Engineer: The starting design is a 65-residue minibinder: SREQMRRAVSSLQRIMQAIREQVAAALEAAGGAPDSDKERIVRVVSGLLEKIQDASDSIREVLAQ

Its target is the CRISPR-associated endoribonuclease Cas2 from Fusobacterium: MNYLLSYDISNDKVRKKVFDYLFEKGFLRIQNSVFLGEIDTRKIDDILENICLIVDKKEDSIFCVPINKEDYDNIFNFGKNSDYNLYKDEVFYI

Predicted structure:
């Protein structure tokens, strides 16, 4: 399933851990705190639960929504194969 | 390519609309949930939509050049 995931995490160390975890699971960052990933529907809940174990449940938030394949591909392929590179600004795509 | 940029902008706009629709449906379905929970959801989603809009605007600026 194709997912868009975003978070609002206050602590820099926790935010880094969540970023590294999402990257390890195959998510690609397209903007500050915004990610795309093709993840097995049976595994996405485990990923979200693991993130919830390390964030501040009162101050931090995570949002994850399925998106259609065409829109996912247009964004993912643009960033991956684009002549533009915004990685230095923590934006992978453009 | 400019075509890839145009497709990306269109896809970002469709994604923002899909998010608005899914959140509206979720808030309606959560009619008994505390208002503070609903307000937090709205705040998180608004921040997400702003970030996606900013990405779309950045691409549009390149296309206008």
């Amino acid at each position: 399933m194709n997912y868009l995931l975003s978070y609002d995490i206050s602590n820099d160390k926790v935010r880094k851990k969540v970023f590294d975890y999402l990257f390890e699971k195959g998510f690609l960052r397209i903007q500050n705190s915004v990610f795309l990933g093709e993840i097995d529907t049976r595994k996405i809940d485990d990923i979200l639960e693991n993130i919830c174990l390390i964030v501040d449940k009162k101050e931090d938030s995570i949002f994850c929504v399925p998106i259609n394949k065409e829109d996912y591909d247009n964004i993912f392929n643009f960033g991956k194969n684009s002549d533009y590179n915004l990685y230095k600004d923590e934006v992978f795509y453009i | 390519s400019r075509e890839q940029m145009r497709r990306a902008v269109s896809s970002l706009q469709r994604i923002m609309q899909a998010i608005r629709e899914q959140v509206a449906a979720a808030l309606e379905a959560a009619g008994g949930a505390p208002d503070s929970d609903k307000e937090r959801i709205v705040r998180v989603v608004s921040g997400l939509l702003e970030k996606i809009q900013d990405a779309s605007d950045s691409i549009r600026e390149v296309l206008a050049q």

How does the binder sit?

Analyst: All structures and outcomes here are computed predictions, not assay measurements. Binder helix 1 runs from the target's helical residues D71, N74, I75 and F78 to its strand residues F63 and V65. Helix 2 lies across the target's strands, with binder L48 against target L4, S6, V34 and F63.

Engineer: Binder A55, in helix 2, only grazes target Q31. What does A55M do?

Analyst: It scores far above the start and is carried forward. Methionine only brushes target I30 and Q31, which hardly explains the gain. Elsewhere, binder R40 reaches target K58 and E59, and binder R43 hydrogen-bonds to that glutamate's backbone, so the helix may sit better overall.

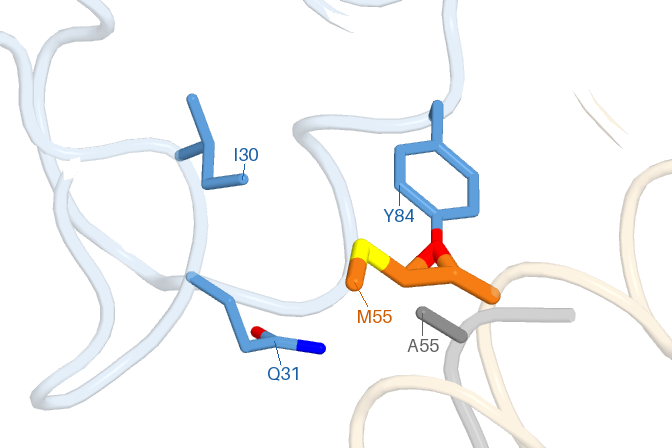
A55M near target I30, Q31 and Y84, with the old side chain gray, the new one orange and target residues blue. The close-ups each come from a single predicted structure, whose polar contacts are dashed; the text goes by what most predictions agree on, which may be fewer bonds.

Engineer: In the same helix, V45 rests on target F63. How about V45L?

Analyst: Predicted binding is weaker than with A55M alone. Leucine still meets F63, but binder V23 loses that ring and binder R40 loses packing on the target loop. The extra bulk may displace its neighbours.

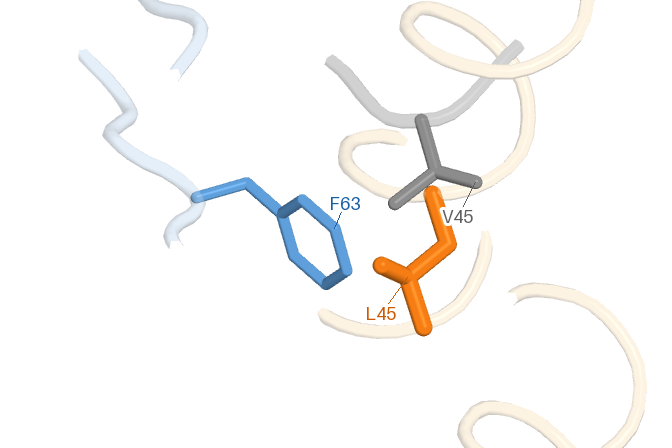
V45L beside target F63.

Engineer: And V45M, at that same contact with target F63?

Analyst: It also scores below the best design so far, so valine stays. Methionine finds no lasting target contact. Both results suggest that this spot suits a compact side chain.

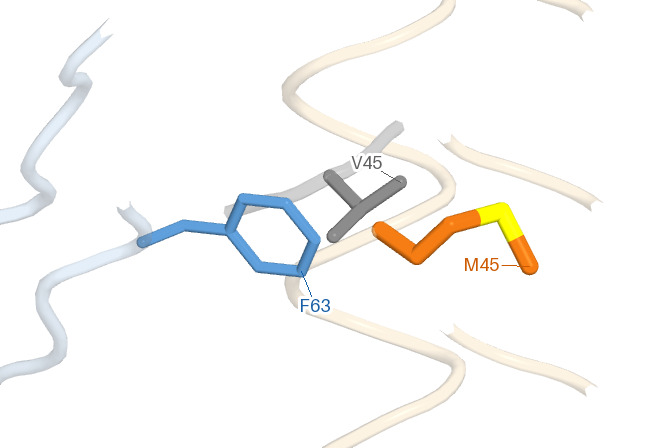
V45M beside target F63.

Engineer: R14, in binder helix 1, forms a salt bridge with target D71. What about R14Y?

Analyst: It is expected to reduce affinity greatly, and the binder cannot be placed reliably. Tyrosine has no positive charge to pair with the aspartate, which is a likely cause.

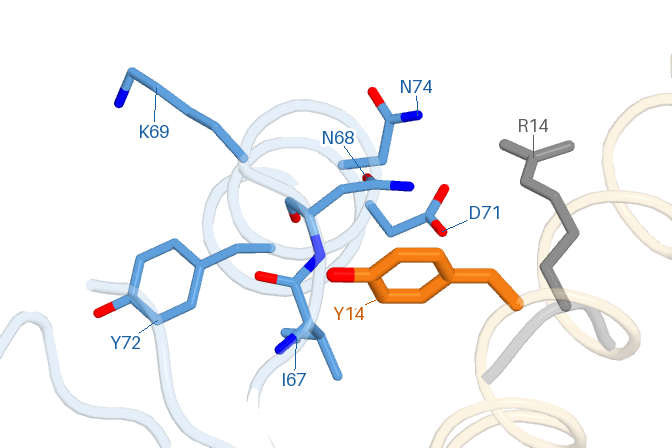
R14Y laid onto the earlier design's pose, near target D71, Y72 and N74.

Engineer: Binder K51 lies against target Q31 and hydrogen-bonds to the backbone of target N32. How does K51N fare?

Analyst: The substitution is predicted to be harmful. Asparagine only skims target Q31, N32 and V34, and is probably too short to make lysine's hydrogen bond.

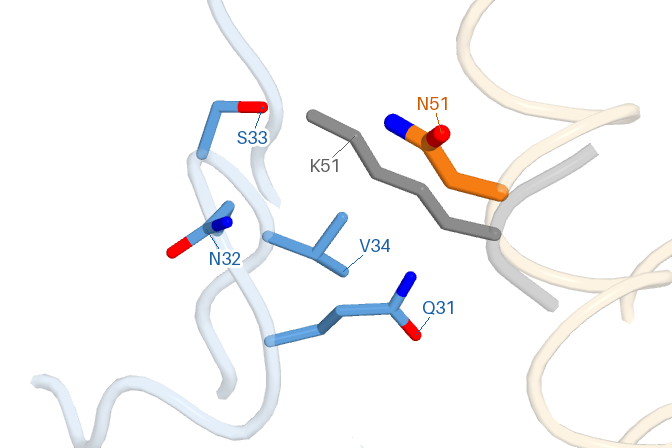
K51N with target Q31, N32, S33 and V34.

Engineer: Binder M55 lightly touches target I30 and Q31. What happens with M55L?

Analyst: It scores about level, and methionine is kept. Leucine settles against both residues, while binder R43 loses a salt bridge with target D8. Either of these larger nonpolar side chains seems to serve better than alanine.

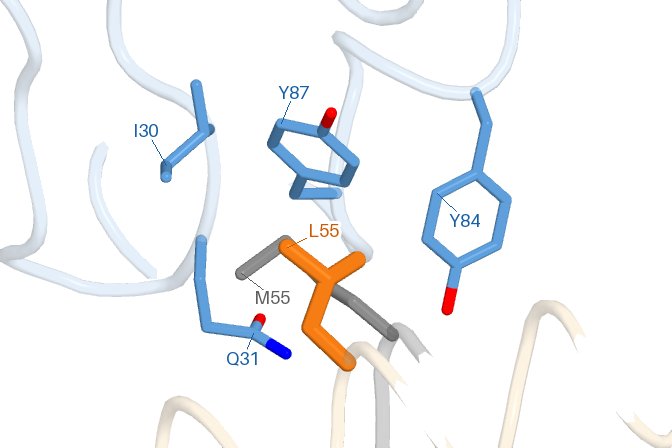
M55L among target I30, Q31, Y84 and Y87.

Engineer: A26, in binder helix 1, has no stable contact with the target. What does A26E give?

Analyst: Predicted binding is much stronger, making A55M with A26E the best design so far. Glutamate lies against target F63, which also gains binder V44 and loses binder V23. No salt bridge appears, so the benefit may come from the longer side chain's packing more than its charge.

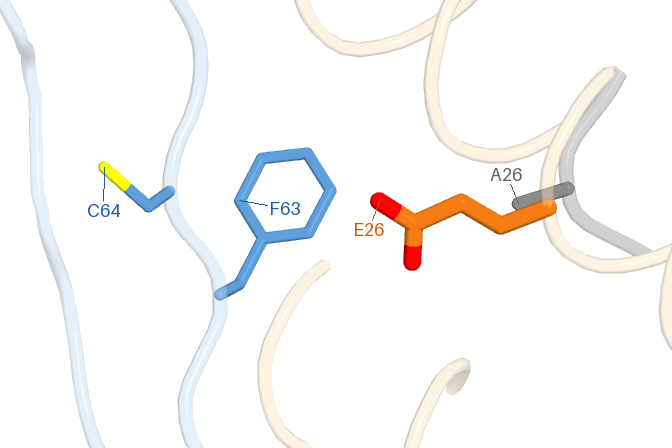
A26E beside target F63 and C64.

Engineer: Nearby, binder Q22 contacts target F63 and V65 and hydrogen-bonds to the backbone of target C64. What about Q22H?

Analyst: That design scores below the best so far. Histidine keeps the packing but loses the hydrogen bond, probably because its ring cannot position a polar group as the flexible glutamine does.

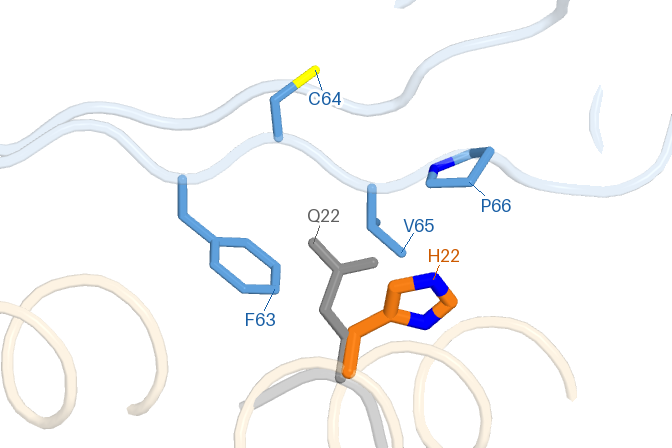
Q22H along target F63, C64, V65 and P66.

Engineer: Binder I19 sits against target L4 and F63. How does I19V compare?

Analyst: It is predicted to be harmless, though it is not adopted. The shorter valine keeps F63 and gives up L4, suggesting that the latter contact is dispensable here.

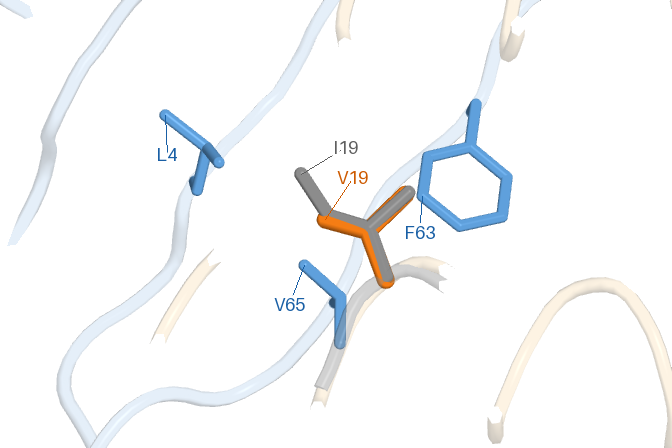
I19V with target L4, F63 and V65.

Engineer: On helix 2, binder I52 just reaches target L4. And I52L?

Analyst: Predicted binding is essentially unchanged, so isoleucine stays. Leucine's contact is equally faint, as might be expected of a similar side chain in a marginal role.

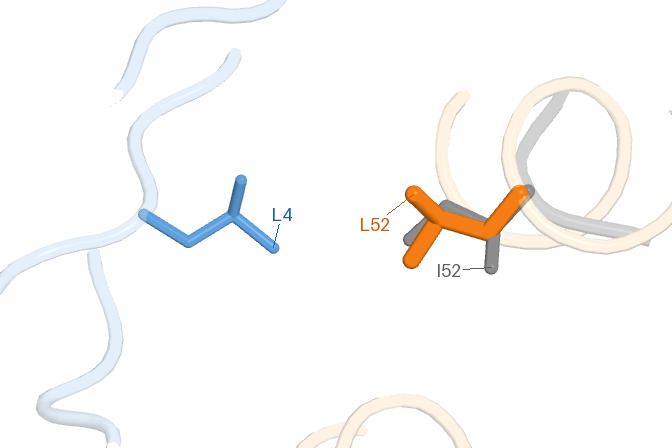
I52L near target L4.

Engineer: Binder L48 nestles among target L4, S6, V34 and F63. What does L48Y do?

Analyst: It scores far below the best design so far. Tyrosine hydrogen-bonds to target S61 and the backbones of target D8 and S61, but leaves L4 and V34, while binder Q22 loses its backbone bond. The new polar contacts apparently cannot replace leucine's hydrophobic fit.

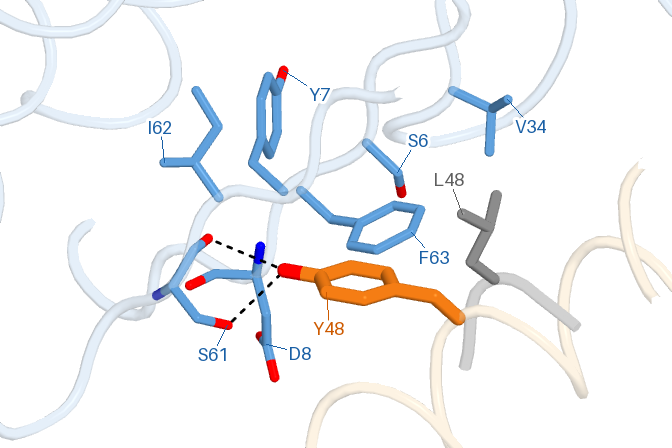
L48Y among target S6, Y7, D8, V34, S61 and F63.

Engineer: Early in helix 1, binder Q4 grazes target F78. What about Q4F?

Analyst: It is expected to reduce affinity. Phenylalanine lies against target N77 and F78, but binder R7 loses target N74 and binder S58 loses target Y84. Accommodating the ring may shift the binder, though these contacts alone do not settle the cause.

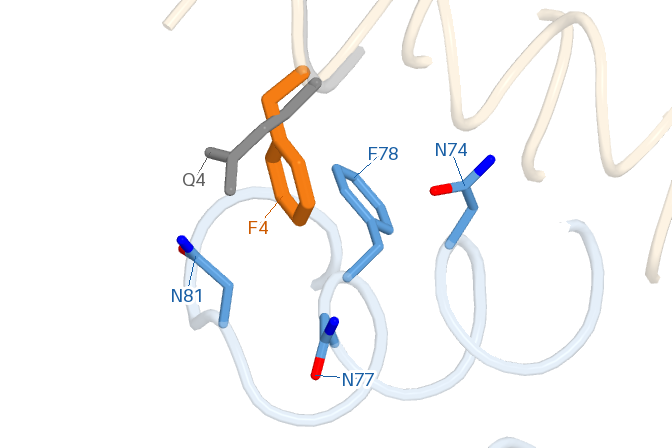
Q4F near target N74, N77, F78 and N81.

Engineer: Back at binder R14 and its salt bridge with target D71, how does R14E fare?

Analyst: Predicted binding is much weaker. Glutamate scarcely meets D71 and probably repels it, and binder I19 and E26 lose packing too. Together with the tyrosine result, this points to a need for positive charge.

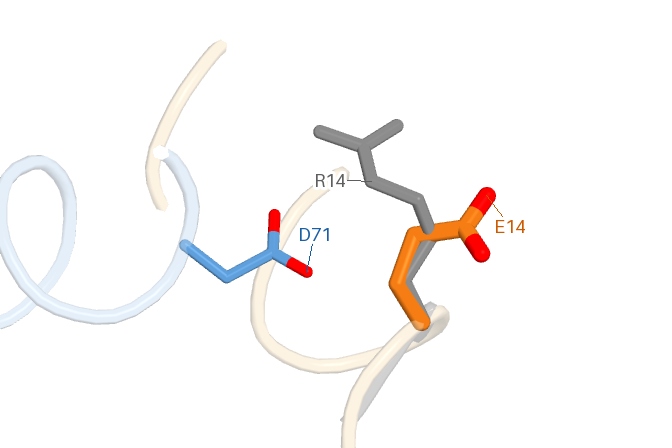
R14E beside target D71.

Engineer: Binder A8 rests on target F78. What happens with A8L?

Analyst: The design scores about the same, and alanine is retained. Leucine touches target I75 as well as F78, but binder R7, I19 and S58 lose contacts, perhaps cancelling the benefit.

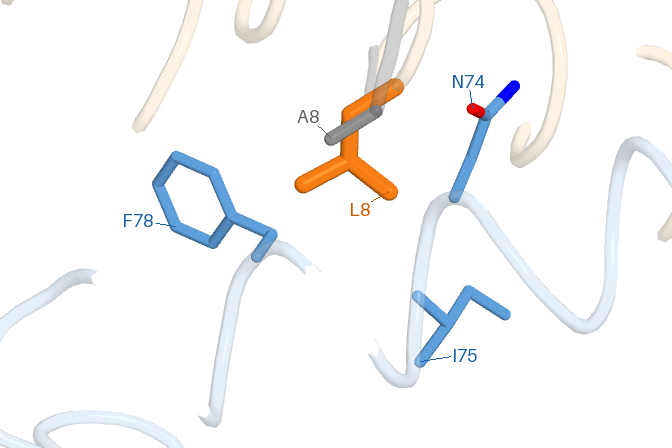
A8L with target N74, I75 and F78.

Engineer: V44, in binder helix 2, fits against target Y7, D8, S61 and F63. What about V44M?

Analyst: That substitution is predicted to be harmful. Methionine loses Y7, and neighbouring binder R43 loses both its salt bridge with target D8 and its bond to the backbone of target E59. The longer side chain may crowd this region.

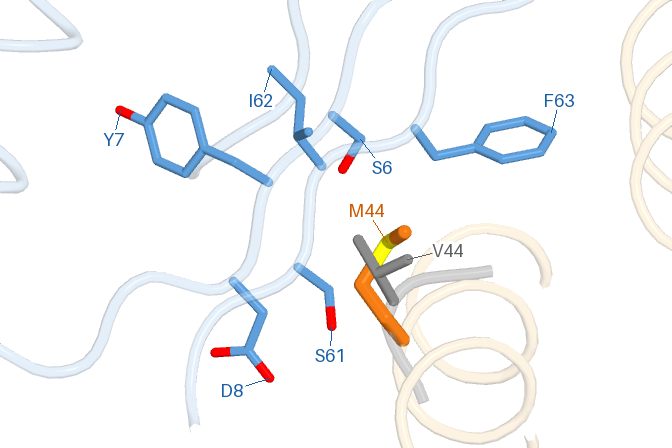
V44M among target Y7, D8, S61 and F63.

Engineer: In helix 1, binder I15 is tucked against target I67, D71 and I75. How does I15Y do?

Analyst: It scores far below the best design so far, with no dependable binding geometry. The large, polar-tipped ring plausibly does not fit the space that isoleucine fills.

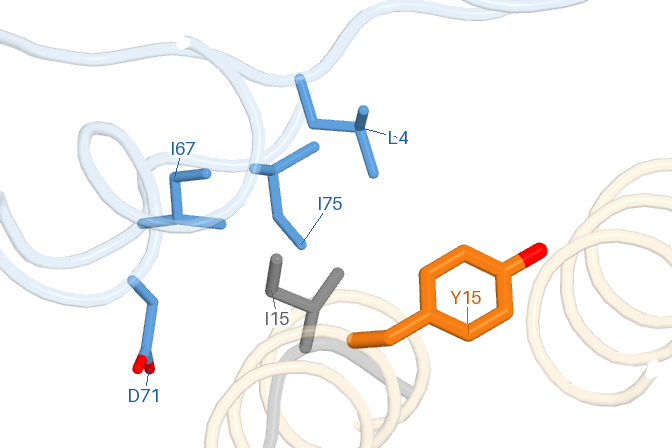
I15Y laid onto the earlier design's pose, near target L4, I67, D71 and I75.

Engineer: What does V44T do, given binder V44's packing on target Y7, D8, S61 and F63?

Analyst: Predicted binding is weaker. Threonine keeps Y7 and D8 and hydrogen-bonds to S61, but both it and binder E26 lose target F63. Taken with methionine, this suggests that the position needs to be both compact and nonpolar.

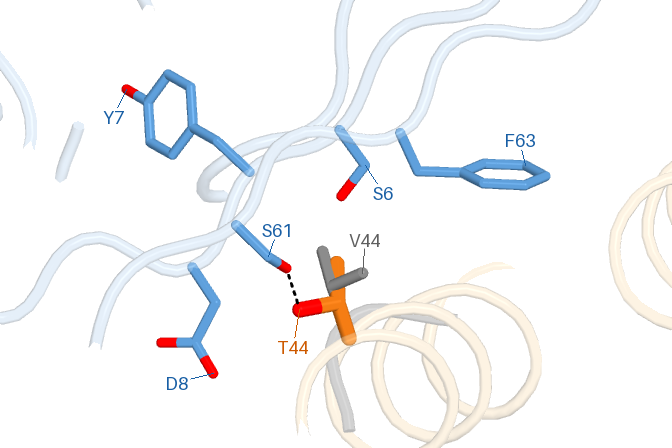
V44T among target S6, Y7, D8, S61 and F63.

Engineer: Binder S11 hydrogen-bonds to target D71 and N74. What about S11K?

Analyst: It is expected to reduce affinity sharply, and no trustworthy pose emerges. Despite the nearby negative charge, lysine is probably too long for a site where serine bonds at close range.

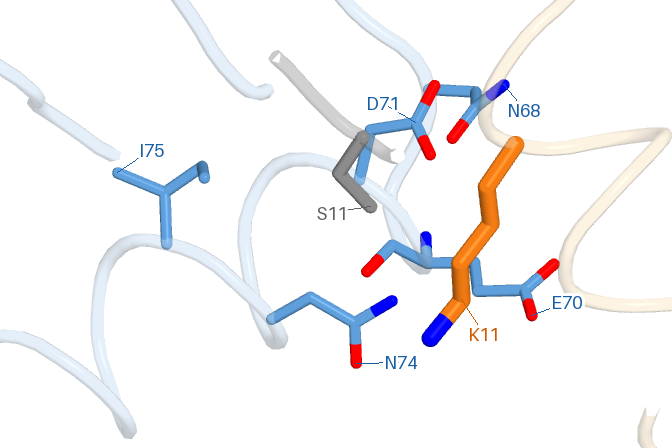
S11K laid onto the earlier design's pose, near target E70, D71, N74 and I75.

Engineer: Which design is best overall?

Analyst: The one carrying A55M and A26E, which scores far above the start and has a confidently predicted interface: SREQMRRAVSSLQRIMQAIREQVAAELEAAGGAPDSDKERIVRVVSGLLEKIQDMSDSIREVLAQ

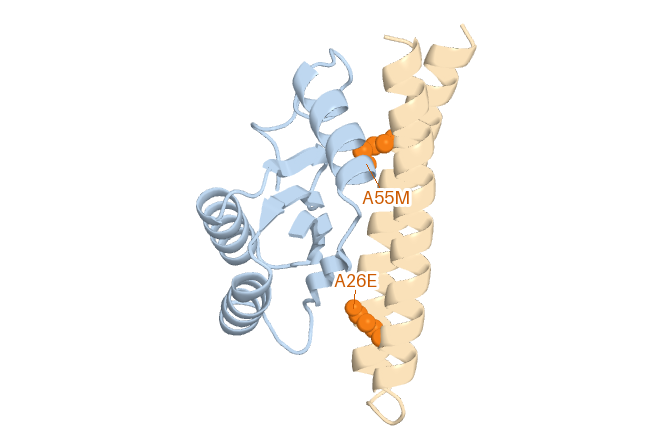
The whole final complex, with the target pale blue, the binder pale orange and the substituted binder side chains E26 and M55 as orange spheres.

Engineer: What does this target want from a binder?

Analyst: On binder helix 1, the predictions favor a small hydrogen-bonding residue at 11, a positive charge at 14 and a branched aliphatic residue at 15, all gathered around target D71. Further along, they favor glutamine at 22 to bond with the target backbone and glutamate at 26 to reach target F63.

On helix 2, they favor compact, nonpolar valines at 44 and 45 and leucine at 48 against the target's strands, lysine's reach at 51, and methionine or leucine at 55. Binder positions 8, 19 and 52 tolerate the aliphatic alternatives tried.

The predictions argue against aromatic rings at binder positions 4, 15 and 48, longer side chains at 11, 44 and 45, and removing the positive charge at 14. An added hydrogen bond is a poor trade here when it costs hydrophobic packing on the target's strands.